Researcher: The target is a bacterial nucleotidyltransferase: MMDDDLDIRWKQRFQNFEKSLKLLEGALAVRSPDIYQRAGMIQFFETTFELSWKMMKDYFEAEGFSDVKSPRAAIKQGFESGLLQEGHAWMELLKDRNLTAHTYDEETAEKVEKLIEGKYIPIIRDLHETFKKLNDA

The starting design is an antibody Fv: VH: QVQLVQSGAEVKKPGASVKVSCKAFGYTDTSYTTHWVRQAPGQGLEWVGWIVIGNGFTRYAQKFQGRVTMTRDTSISTAYMELSRLRSDDTAVYYCARSRFVIPQKEDSWGQGTMVTVSS VL: DIQMTQSPSSVSASVGDRVTIACQASQYISRRVNWYQQRPGKAPQLLIYKTRNLHSGVPSRFSGSGSGTDFTLTINSLQPEDFATYYCQQYSLGILTFGGGTKLEIK

Predicted complex (target, then binder):
């Protein structure tokens, strides 16, 4: 893979991350969601997280880091590189994303929904701001 | 453009410690990294380490592990490098430098340098 | 750790000459090389980043090339202000390593 292709890859991933984050934010704006709306919100959360760590992976590869091959590794490297300010919160986010993999457990989904709105959306928005600056540079 | 202003020259005896400061003007963004690079008289550049300003994470060159500590005070936009157990071969100009990008593969500002002289 | 072997250690040249400076990395580092210029008594200044990209305000007579392990800085049509010391610097793996430097002197 050529270095120029690696720059294109993370920028394309960033565009998809932005779209997924907008969908997640829209889903969270729904008051008293039904089971289908909550399932959609969980799906957008999972997709947004998937895109966030793969975007960081693509970015790190373009910048010469080669050992980012898992979500946990991406979070660790992101904190150590200053892309992420809240390393522990991102690790908790990963744990909660793994718990929602079968989103038909409504009690778990409700707990995670509160965490997404109150805790995880702010840190995801911080990452978006950071990559917006990198993309515009 | 960011300006980096460093503390003044220091003369130290072997075994002492020195703490050099680097204050940034024109920047409030905490997503940047500050590097420390030294240059002994008549010699080349030697990387000492870096600190992520936003979260305080540090990485040091292996040669300096155990003797260097890098810190920052974001309330006054200042980074610090402290080098302990000084030896005569630590005599050098110590520069701070920082990058506008989060990952430190590009420096776009340098301080004026701080001469540290270690002599008996 | 990654070593950067820079050559030559010094070169004498005249205004108008073309000069090429080489750096070799001890292992594959793709294009993760910067070049710095340092005038006597001054802090280093970024000249080229990521092998071939000119930093803002750097004249087009400077160029960089290479990939993998072998990198070059070329100065076409030397000017009086170009007599300085030049350093390559790799940034792979989040650790910085400088070359030994090349002092460019007026003949």
């Amino acid at each position: 893979m050529m270095d120029d292709d690696l720059d294109i890859r993370w920028k394309q991933r960033f565009q998809n991350f932005e779209k997924s984050l907008k969908l997640l934010e829209g889903a969270l704006a729904v008051r008293s969601p039904d089971i289908y709306q909550r399932a959609g919100m969980i799906q957008f959360f999972e997709t947004t997280f998937e895109l966030s760590w793969k975007m960081m992976k693509d970015y790190f590869e373009a910048e010469g880091f080669s050992d980012v091959k898992s979500p946990r590794a991406a979070i660790k490297q992101g904190f150590e590189s200053g892309l992420l300010q809240e390393g522990h919160a991102w690790m908790e986010l990963l744990k909660d994303r793994n718990l929602t993999a079968h989103t038909y457990d409504e009690e778990t989904a409700e707990k995670v929904e509160k965490l997404i709105e109150g805790k995880y959306i702010p840190i995801i928005r911080d990452l978006h701001e950071t990559f917006k600056k990198l993309n515009d540079a | 453009q960011v300006q980096l202003v460093q503390s003044g020259a220091e003369v130290k005896k072997p075994g002492a410690s020195v703490k050099v400061s680097c204050k940034a003007f024109g920047y409030t963004d905490t997503s940047y990294t500050t590097h420390w690079v030294r240059q002994a008289p008549g010699q080349g550049l030697e990387w000492v380490g870096w600190i992520v300003i936003g979260n305080g994470f540090t990485r040091y060159a292996q040669k300096f592990q155990g003797r260097v500590t890098m810190t920052r005070d974001t309330s006054i936009s200042t980074a610090y490098m402290e080098l302990s157990r000084l030896r005569s071969d630590d005599t050098a100009v110590y520069y701070c430098a920082r990058s506008r990008f989060v990952i430190p593969q590009k420096e776009d500002s340098w301080g004026q340098g701080t001469m540290v002289t270690v002599s008996s | 750790d990654i070593q950067m072997t820079q050559s030559p250690s010094s070169v004498s040249a005249s205004v108008g000459d073309r000069v090429t400076i080489a750096c070799q990395a001890s292992q594959y580092i793709s294009r993760r090389v910067n070049w710095y210029q340092q005038r006597p008594g001054k802090a280093p200044q970024l000249l080229i980043y990521k092998t071939r990209n000119l930093h803002s305000g750097v004249p087009s007579r400077f160029s960089g090339s290479g990939s993998g392990t072998d990198f070059t800085l070329t100065i076409n049509s030397l000017q009086p202000e170009d007599f300085a010391t030049y350093y390559c610097q790799q940034y792979s793996l989040g650790i910085l390593t400088f070359g030994g430097g090349t002092k460019l002197e007026i003949k």

How does it sit on the target?

Modeller: Structures and outcomes here are all computed, so a prediction, not an assay, settles each comparison. HC and LC mark the binder's heavy and light chains, each numbered sequentially.

In CDR-H3, HC I103 lies against target F60, E63, F65 and S81, HC V102 against target S81 to L83, and HC F101 against target L134 and A137. CDR-H2 covers the stretch around target F79 to L84. Salt bridges join HC D29 to target K133, HC R59 to target E80, and LC K50 to target D7.

Researcher: Would you expect HC G54I with LC R31H to loosen the binder's hold?

Modeller: Yes, the predicted hold loosens. HC G54, in CDR-H2, grazes target Q85, while LC R31, in CDR-L1, makes a backbone hydrogen bond to target D3. The variant has no reliable pose. Isoleucine may crowd a spot suited to glycine, but the two effects cannot be separated.

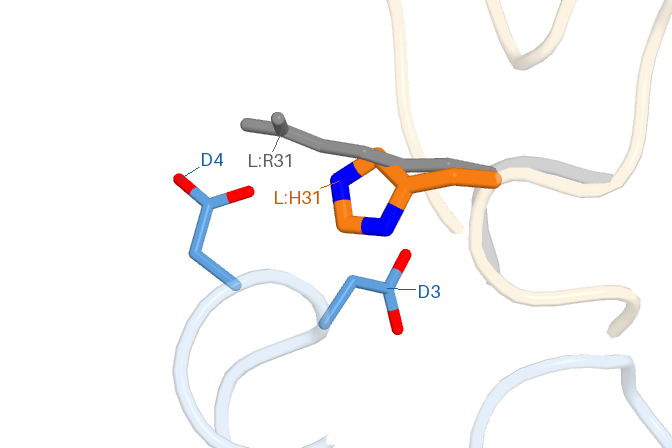
LC R31H near target D3 and D4, overlaid on the starting pose, with the old side chain gray, the new one orange and target residues blue. Here and below, any dashes link polar atoms that lie close in one sampled model; some don't hold up in repeat predictions, and the text doesn't count them.

Researcher: Would LC K50E with LC L93H be a gain or a loss for binding?

Modeller: A predicted loss. LC K50, in CDR-L2, pairs with target D7, and LC L93, in CDR-L3, brushes target G64 and F65. The new contacts are uncertain. Glutamate would put a negative charge opposite an aspartate, a plausible cost, though the histidine may contribute.

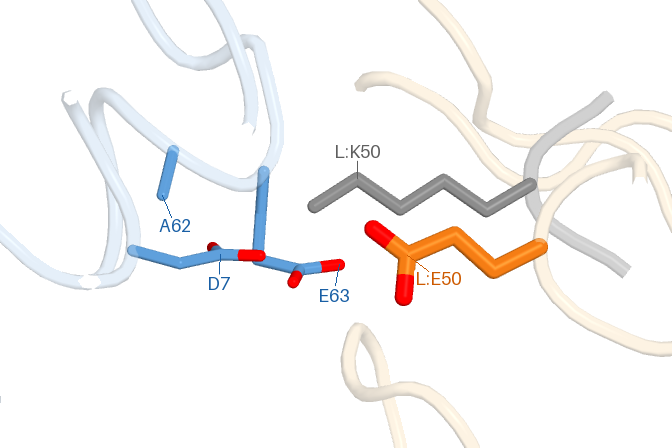
LC K50E with target D7, A62 and E63.

Researcher: Would a variant with HC G54E and LC S92E bind less well than the starting design?

Modeller: Yes, far less well in the prediction. HC G54 sits at the edge of target Q85, and LC S92, in CDR-L3, has no consistent partner. No dependable pose emerges. Losing glycine's flexibility could matter, as could adding negative charge near a site with several acidic residues.

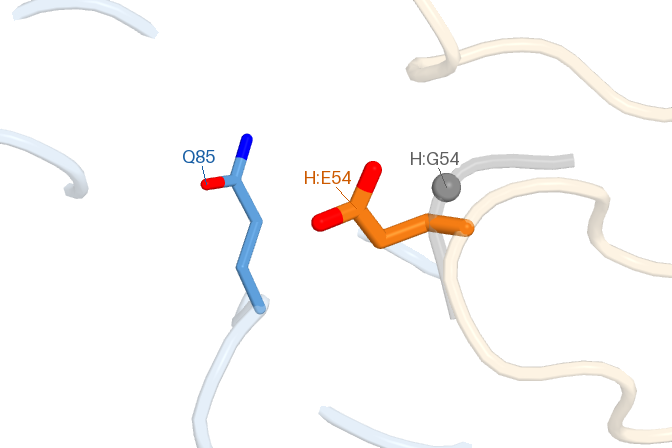
HC G54E beside target Q85.

Researcher: Is HC N55L a gain-of-affinity substitution?

Modeller: No, it sharply reduces predicted affinity. HC N55, in CDR-H2, hydrogen-bonds to the backbone of target F79 and L84 and rests against that phenylalanine. The variant cannot be placed with confidence. Leucine is similar in size but lacks the amide, which suggests that those hydrogen bonds anchor the loop.

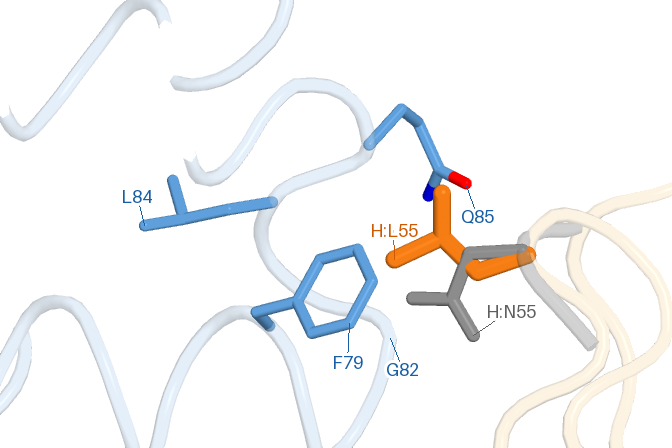
HC N55L overlaid on the starting pose, with target F79, G82, L84 and Q85.

Researcher: Is binding diminished with HC T33A and HC I103A?

Modeller: No, predicted binding is enhanced, and this becomes the best design so far. HC position 33, in CDR-H1, has no stable contact before or after. HC I103 lies against target F60, E63, F65 and S81, and alanine gives that up, so the contacts do not explain the gain. Perhaps isoleucine, branched close to the backbone, fits awkwardly, but either substitution could be responsible.

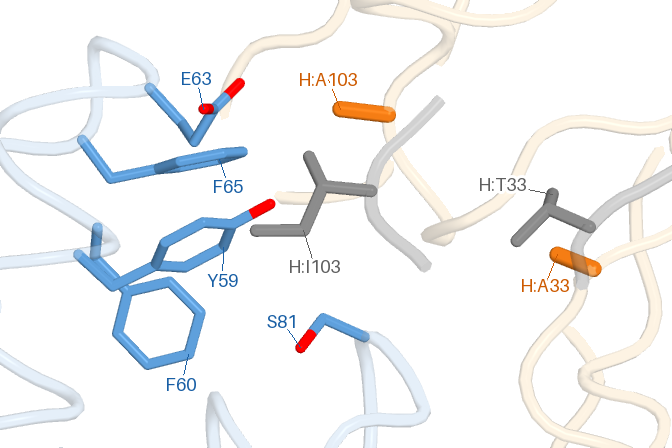
HC I103A and HC T33A with target Y59, F60, E63, F65 and S81.

Researcher: With both alanines carried forward, is binding stronger or weaker after HC R100D?

Modeller: Much weaker, as modelled. HC R100, in CDR-H3, only skims target K133 and L134, and the variant finds no convincing pose. Such light contact hardly accounts for the loss. The arginine may support the loop's shape or the binder's charge balance.

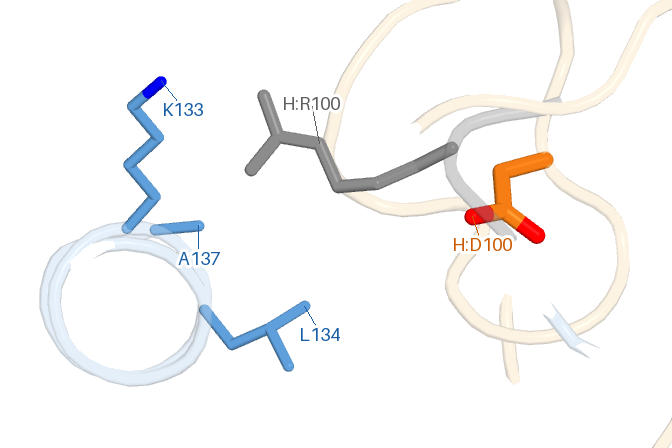
HC R100D with target K133, L134 and A137.

Researcher: Would you expect HC Q105F to loosen the hold?

Modeller: No, it is predicted to tighten it, and it joins the best design so far. HC Q105, in CDR-H3, lightly touches target Y59 and E63, while the phenylalanine has no lasting contact. The benefit may be indirect, perhaps through the way the loop settles.

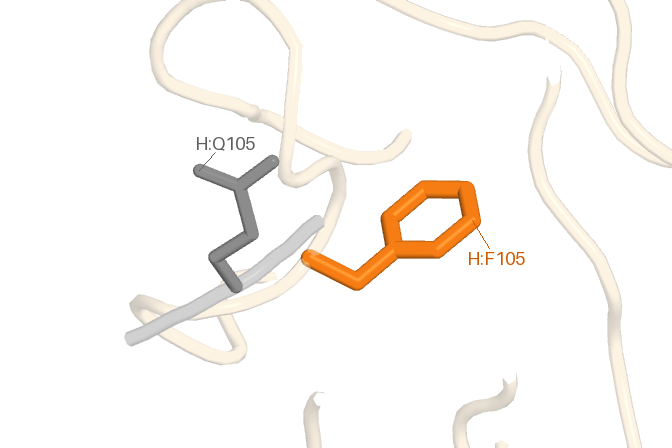
HC Q105F with the two binders overlaid and no target residue close enough to draw.

Researcher: Would HC F57G be a gain or a loss?

Modeller: A large predicted loss. The ring of HC F57, in CDR-H2, rests on target F79 and E80, and without it the binder has no trustworthy placement. Glycine removes that packing surface and frees the backbone, both likely costs.

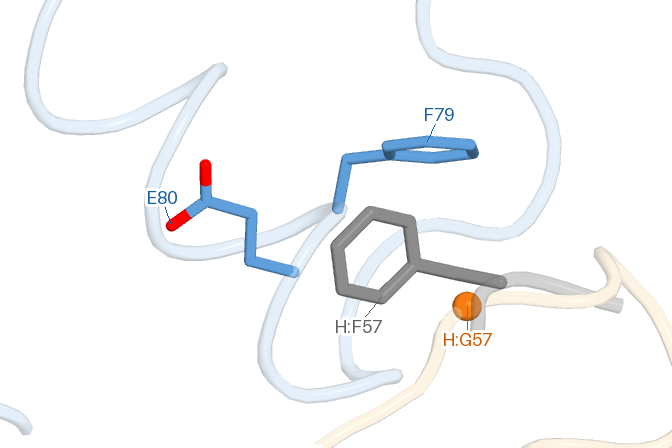
HC F57G with target F79 and E80.

Researcher: Would HC V102H with LC S30F bind less well than the best design so far?

Modeller: Yes, it is expected to bind far less well. In the best design so far, HC V102 nestles against target F60, E63 and F65. The pose shifts in the variant, and the histidine meets target A137 instead. LC S30, in CDR-L1, grazes target G64, whereas its replacement has no regular partner. HC F101 also leaves target G82 and L83, and LC R32 leaves target F65. A larger, polar side chain may suit the aromatic patch poorly, though its effect is not isolated.

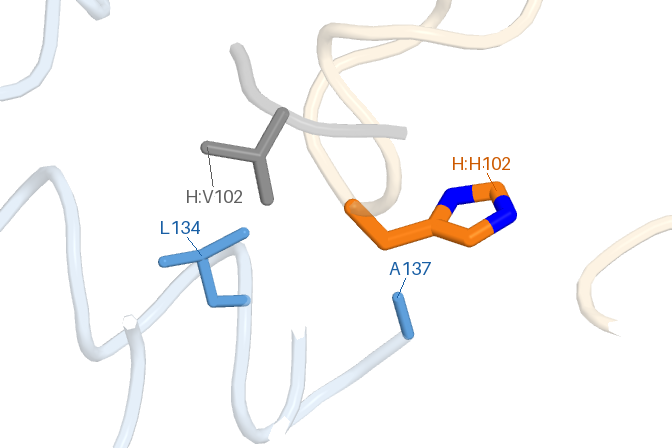
HC V102H with the two binders overlaid, near target L134 and A137.

Researcher: Does HC G54Y raise affinity?

Modeller: No, computed affinity falls steeply. The glycine just reaches target Q85, and with tyrosine the pose is unresolved. This substitution stands alone, and it agrees with the paired variants carrying isoleucine or glutamate here. The turn probably needs glycine's small size or backbone freedom.

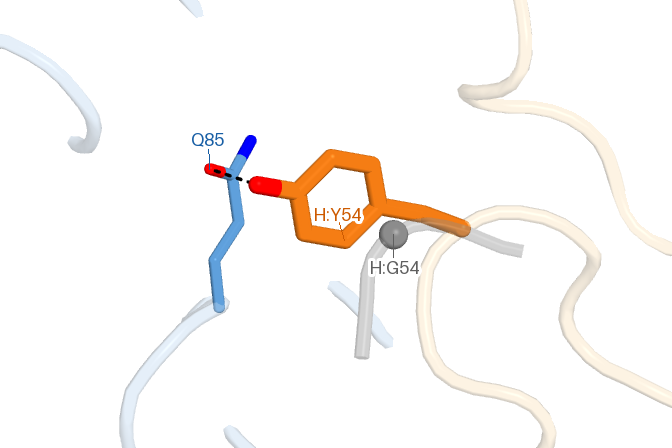
HC G54Y beside target Q85.

Researcher: Is binding diminished with HC A103L and LC G94E?

Modeller: No, modelled binding is enhanced, and both enter the best design so far. HC A103 scarcely reaches target E63, but leucine lies against target F60, E63 and F65 and makes a backbone hydrogen bond to target Y59. LC position 94, in CDR-L3, has no persistent contact either way, although its neighbour LC L93 now meets target F60. Packing is lost between HC V102 and target F65, LC R32 and target G64, and LC K50 and target E63.

Leucine branches farther from the backbone than isoleucine and may fill this patch more comfortably. That is an inference, since the glutamate arrives with it.

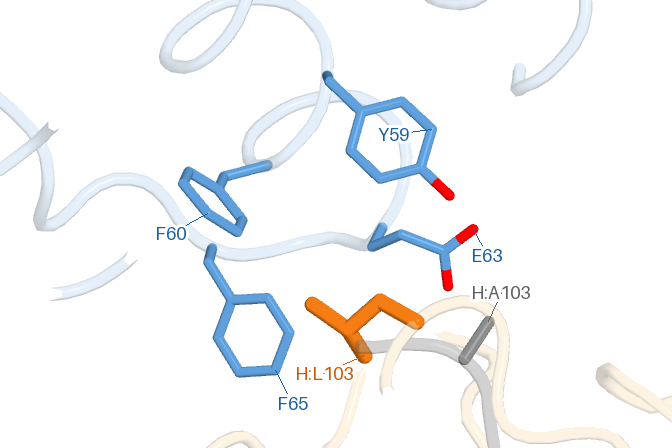
HC A103L with target Y59, F60, E63 and F65.

Researcher: Pick the word for binding with HC S31N and LC I95D: stronger or weaker?

Modeller: Neither, it is predicted to be about equal, so the pair is not kept. In CDR-H1, HC S31 brushes target K133, and asparagine adds only faint contact with target Q85 and T130. LC position 95, in CDR-L3, has no steady partner in either form. LC L93 loses its packing against target F60, with no evident net cost.

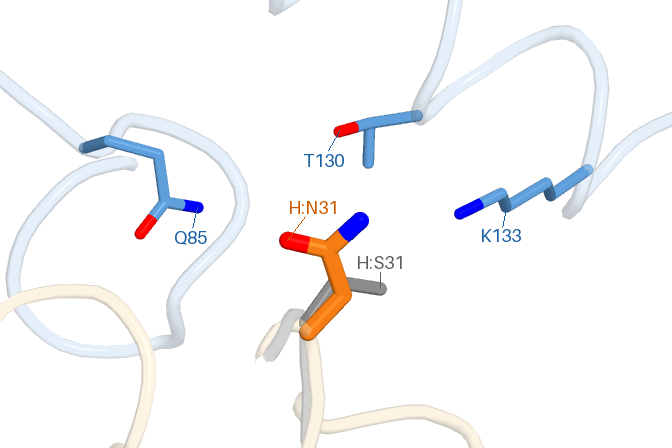
HC S31N with target Q85, T130 and K133.

Researcher: Would you expect HC F57N to loosen the hold?

Modeller: Yes, the predicted hold loosens greatly. Asparagine only skims target F79 and E80, where the ring packs. HC N55 also loses its packing against target Q85. HC R100 gains contact with target L134, and HC R59 no longer sits near the like-charged target K76, but these apparently do not compensate. Together with the glycine variant, this points to a need for a broad hydrophobic side chain.

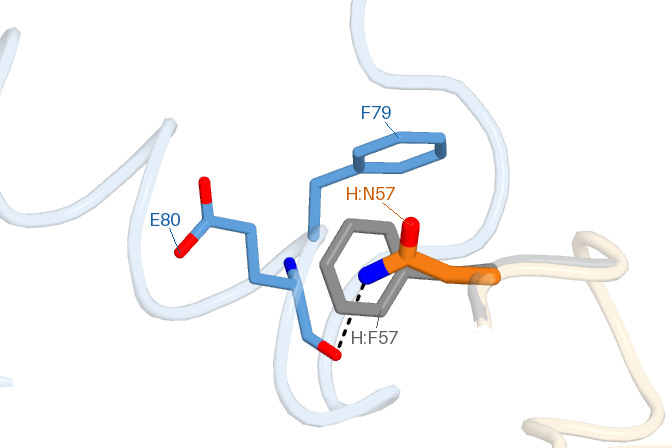
HC F57N with target F79 and E80.

Researcher: Would HC S31N with HC E107L be a gain or a loss?

Modeller: A heavy loss in predicted binding. HC position 31 trades a light touch on target K133 for one on target Q85, and HC position 107, in CDR-H3, has no stable contact before or after. Yet the pose moves. The salt bridge from HC D29 to target K133 goes, as does the packing of HC N55 against target Q85 and HC F57 against target F79. Instead, HC F105 meets target F65, and LC S30 and LC R31 hydrogen-bond to target D3. These seem poor replacements for the lost contacts.

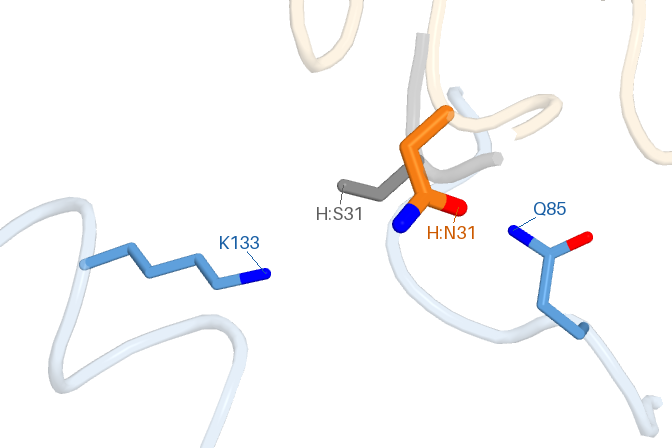
HC S31N with target Q85 and K133.

Researcher: Would HC S31N with HC T34I bind less well than the best design so far?

Modeller: No, about as well by prediction, and neither is carried forward. The asparagine again extends a marginal contact with target K133 to target Q85 and T130. HC position 34, in CDR-H1, has no regular contact as either residue. Packing against target E63 passes from HC L103 to HC P104, apparently an even exchange.

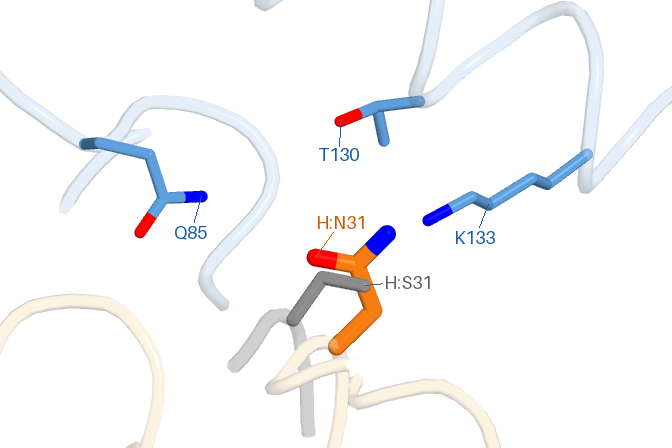
HC S31N near target Q85, T130 and K133.

Researcher: Does HC F105Q with HC E107L improve affinity?

Modeller: No, computed affinity is essentially unchanged, and the best design so far stays. Neither position engages the target steadily before or after, though HC L103 gains packing against target Y59 and LC Y91 hydrogen-bonds to target E63. HC E107L is tolerated here and HC S31N elsewhere, so their poor showing together seems to depend on the combination.

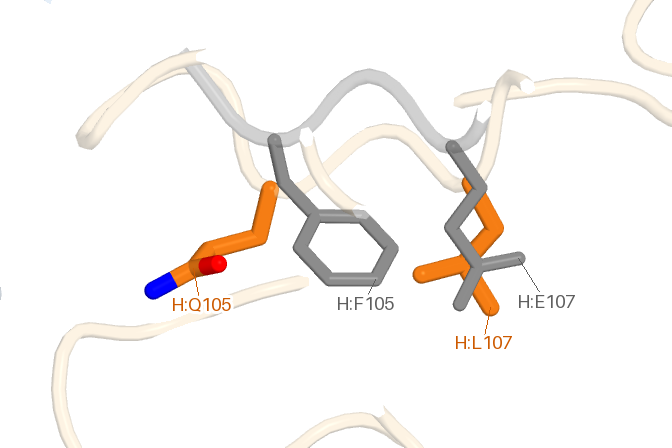
HC F105Q and HC E107L, with no target residue close enough to draw.

Researcher: Is binding diminished with HC S31N and HC F105Q?

Modeller: No, predicted binding is about the same, and the pair is not adopted. The asparagine grazes target Q85 and T130 as well as the serine's neighbour, target K133. HC position 105 still has no firm contact. Both variants that restore glutamine hold level, so phenylalanine's earlier advantage may fade once HC L103 and LC E94 are present.

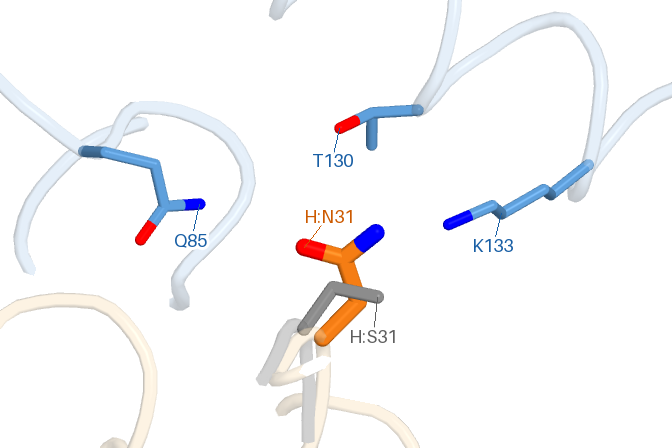
HC S31N alongside target Q85, T130 and K133.

Researcher: Which design comes out best overall?

Modeller: The one that differs from the start by HC T33A, HC I103L, HC Q105F and LC G94E. It has a confidently modelled interface and is predicted to bind far better than the starting design: VH: QVQLVQSGAEVKKPGASVKVSCKAFGYTDTSYATHWVRQAPGQGLEWVGWIVIGNGFTRYAQKFQGRVTMTRDTSISTAYMELSRLRSDDTAVYYCARSRFVLPFKEDSWGQGTMVTVSS VL: DIQMTQSPSSVSASVGDRVTIACQASQYISRRVNWYQQRPGKAPQLLIYKTRNLHSGVPSRFSGSGSGTDFTLTINSLQPEDFATYYCQQYSLEILTFGGGTKLEIK

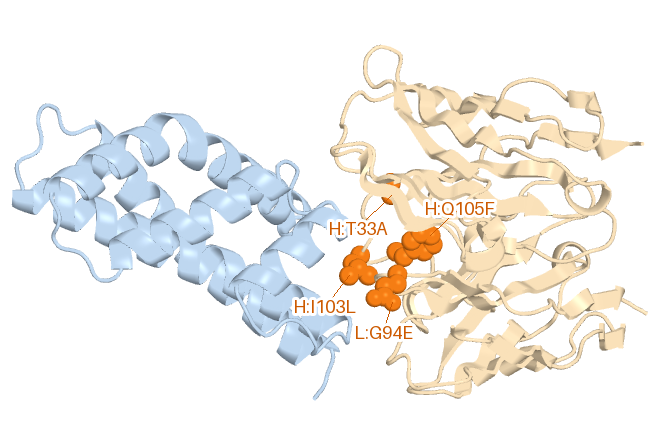
The whole final complex, with the target pale blue, the binder pale orange and side chains that differ from the start as orange spheres.

Researcher: What does this target want from a binder?

Modeller: The predictions most clearly favor a CDR-H2 with glycine at HC 54, an amide at HC 55 to bond to the backbone of target F79 and L84, and an aromatic ring at HC 57 over target F79 and E80. In CDR-H3 they favor keeping HC R100, followed by hydrophobic side chains: HC F101 against target T130 and L134, compact HC V102 against target S81, and HC L103 on target F60 and F65, a patch it shares with LC L93. The support for that valine and for HC L103 comes from paired substitutions.

Around this core, the best design matches charges, pairing HC D29 with target K133, HC R59 with target E80, LC R31 with target D3, and LC K50 with target E63.

The predictions argue against bulk at HC 54, removing the amide at HC 55 or the ring at HC 57, and reversing the charge at HC 100. Less certainly, they disfavor glutamate at LC 50 and histidine at HC 102. Substitutions tolerated in other pairings, such as HC S31N and HC E107L, should not be assumed safe together.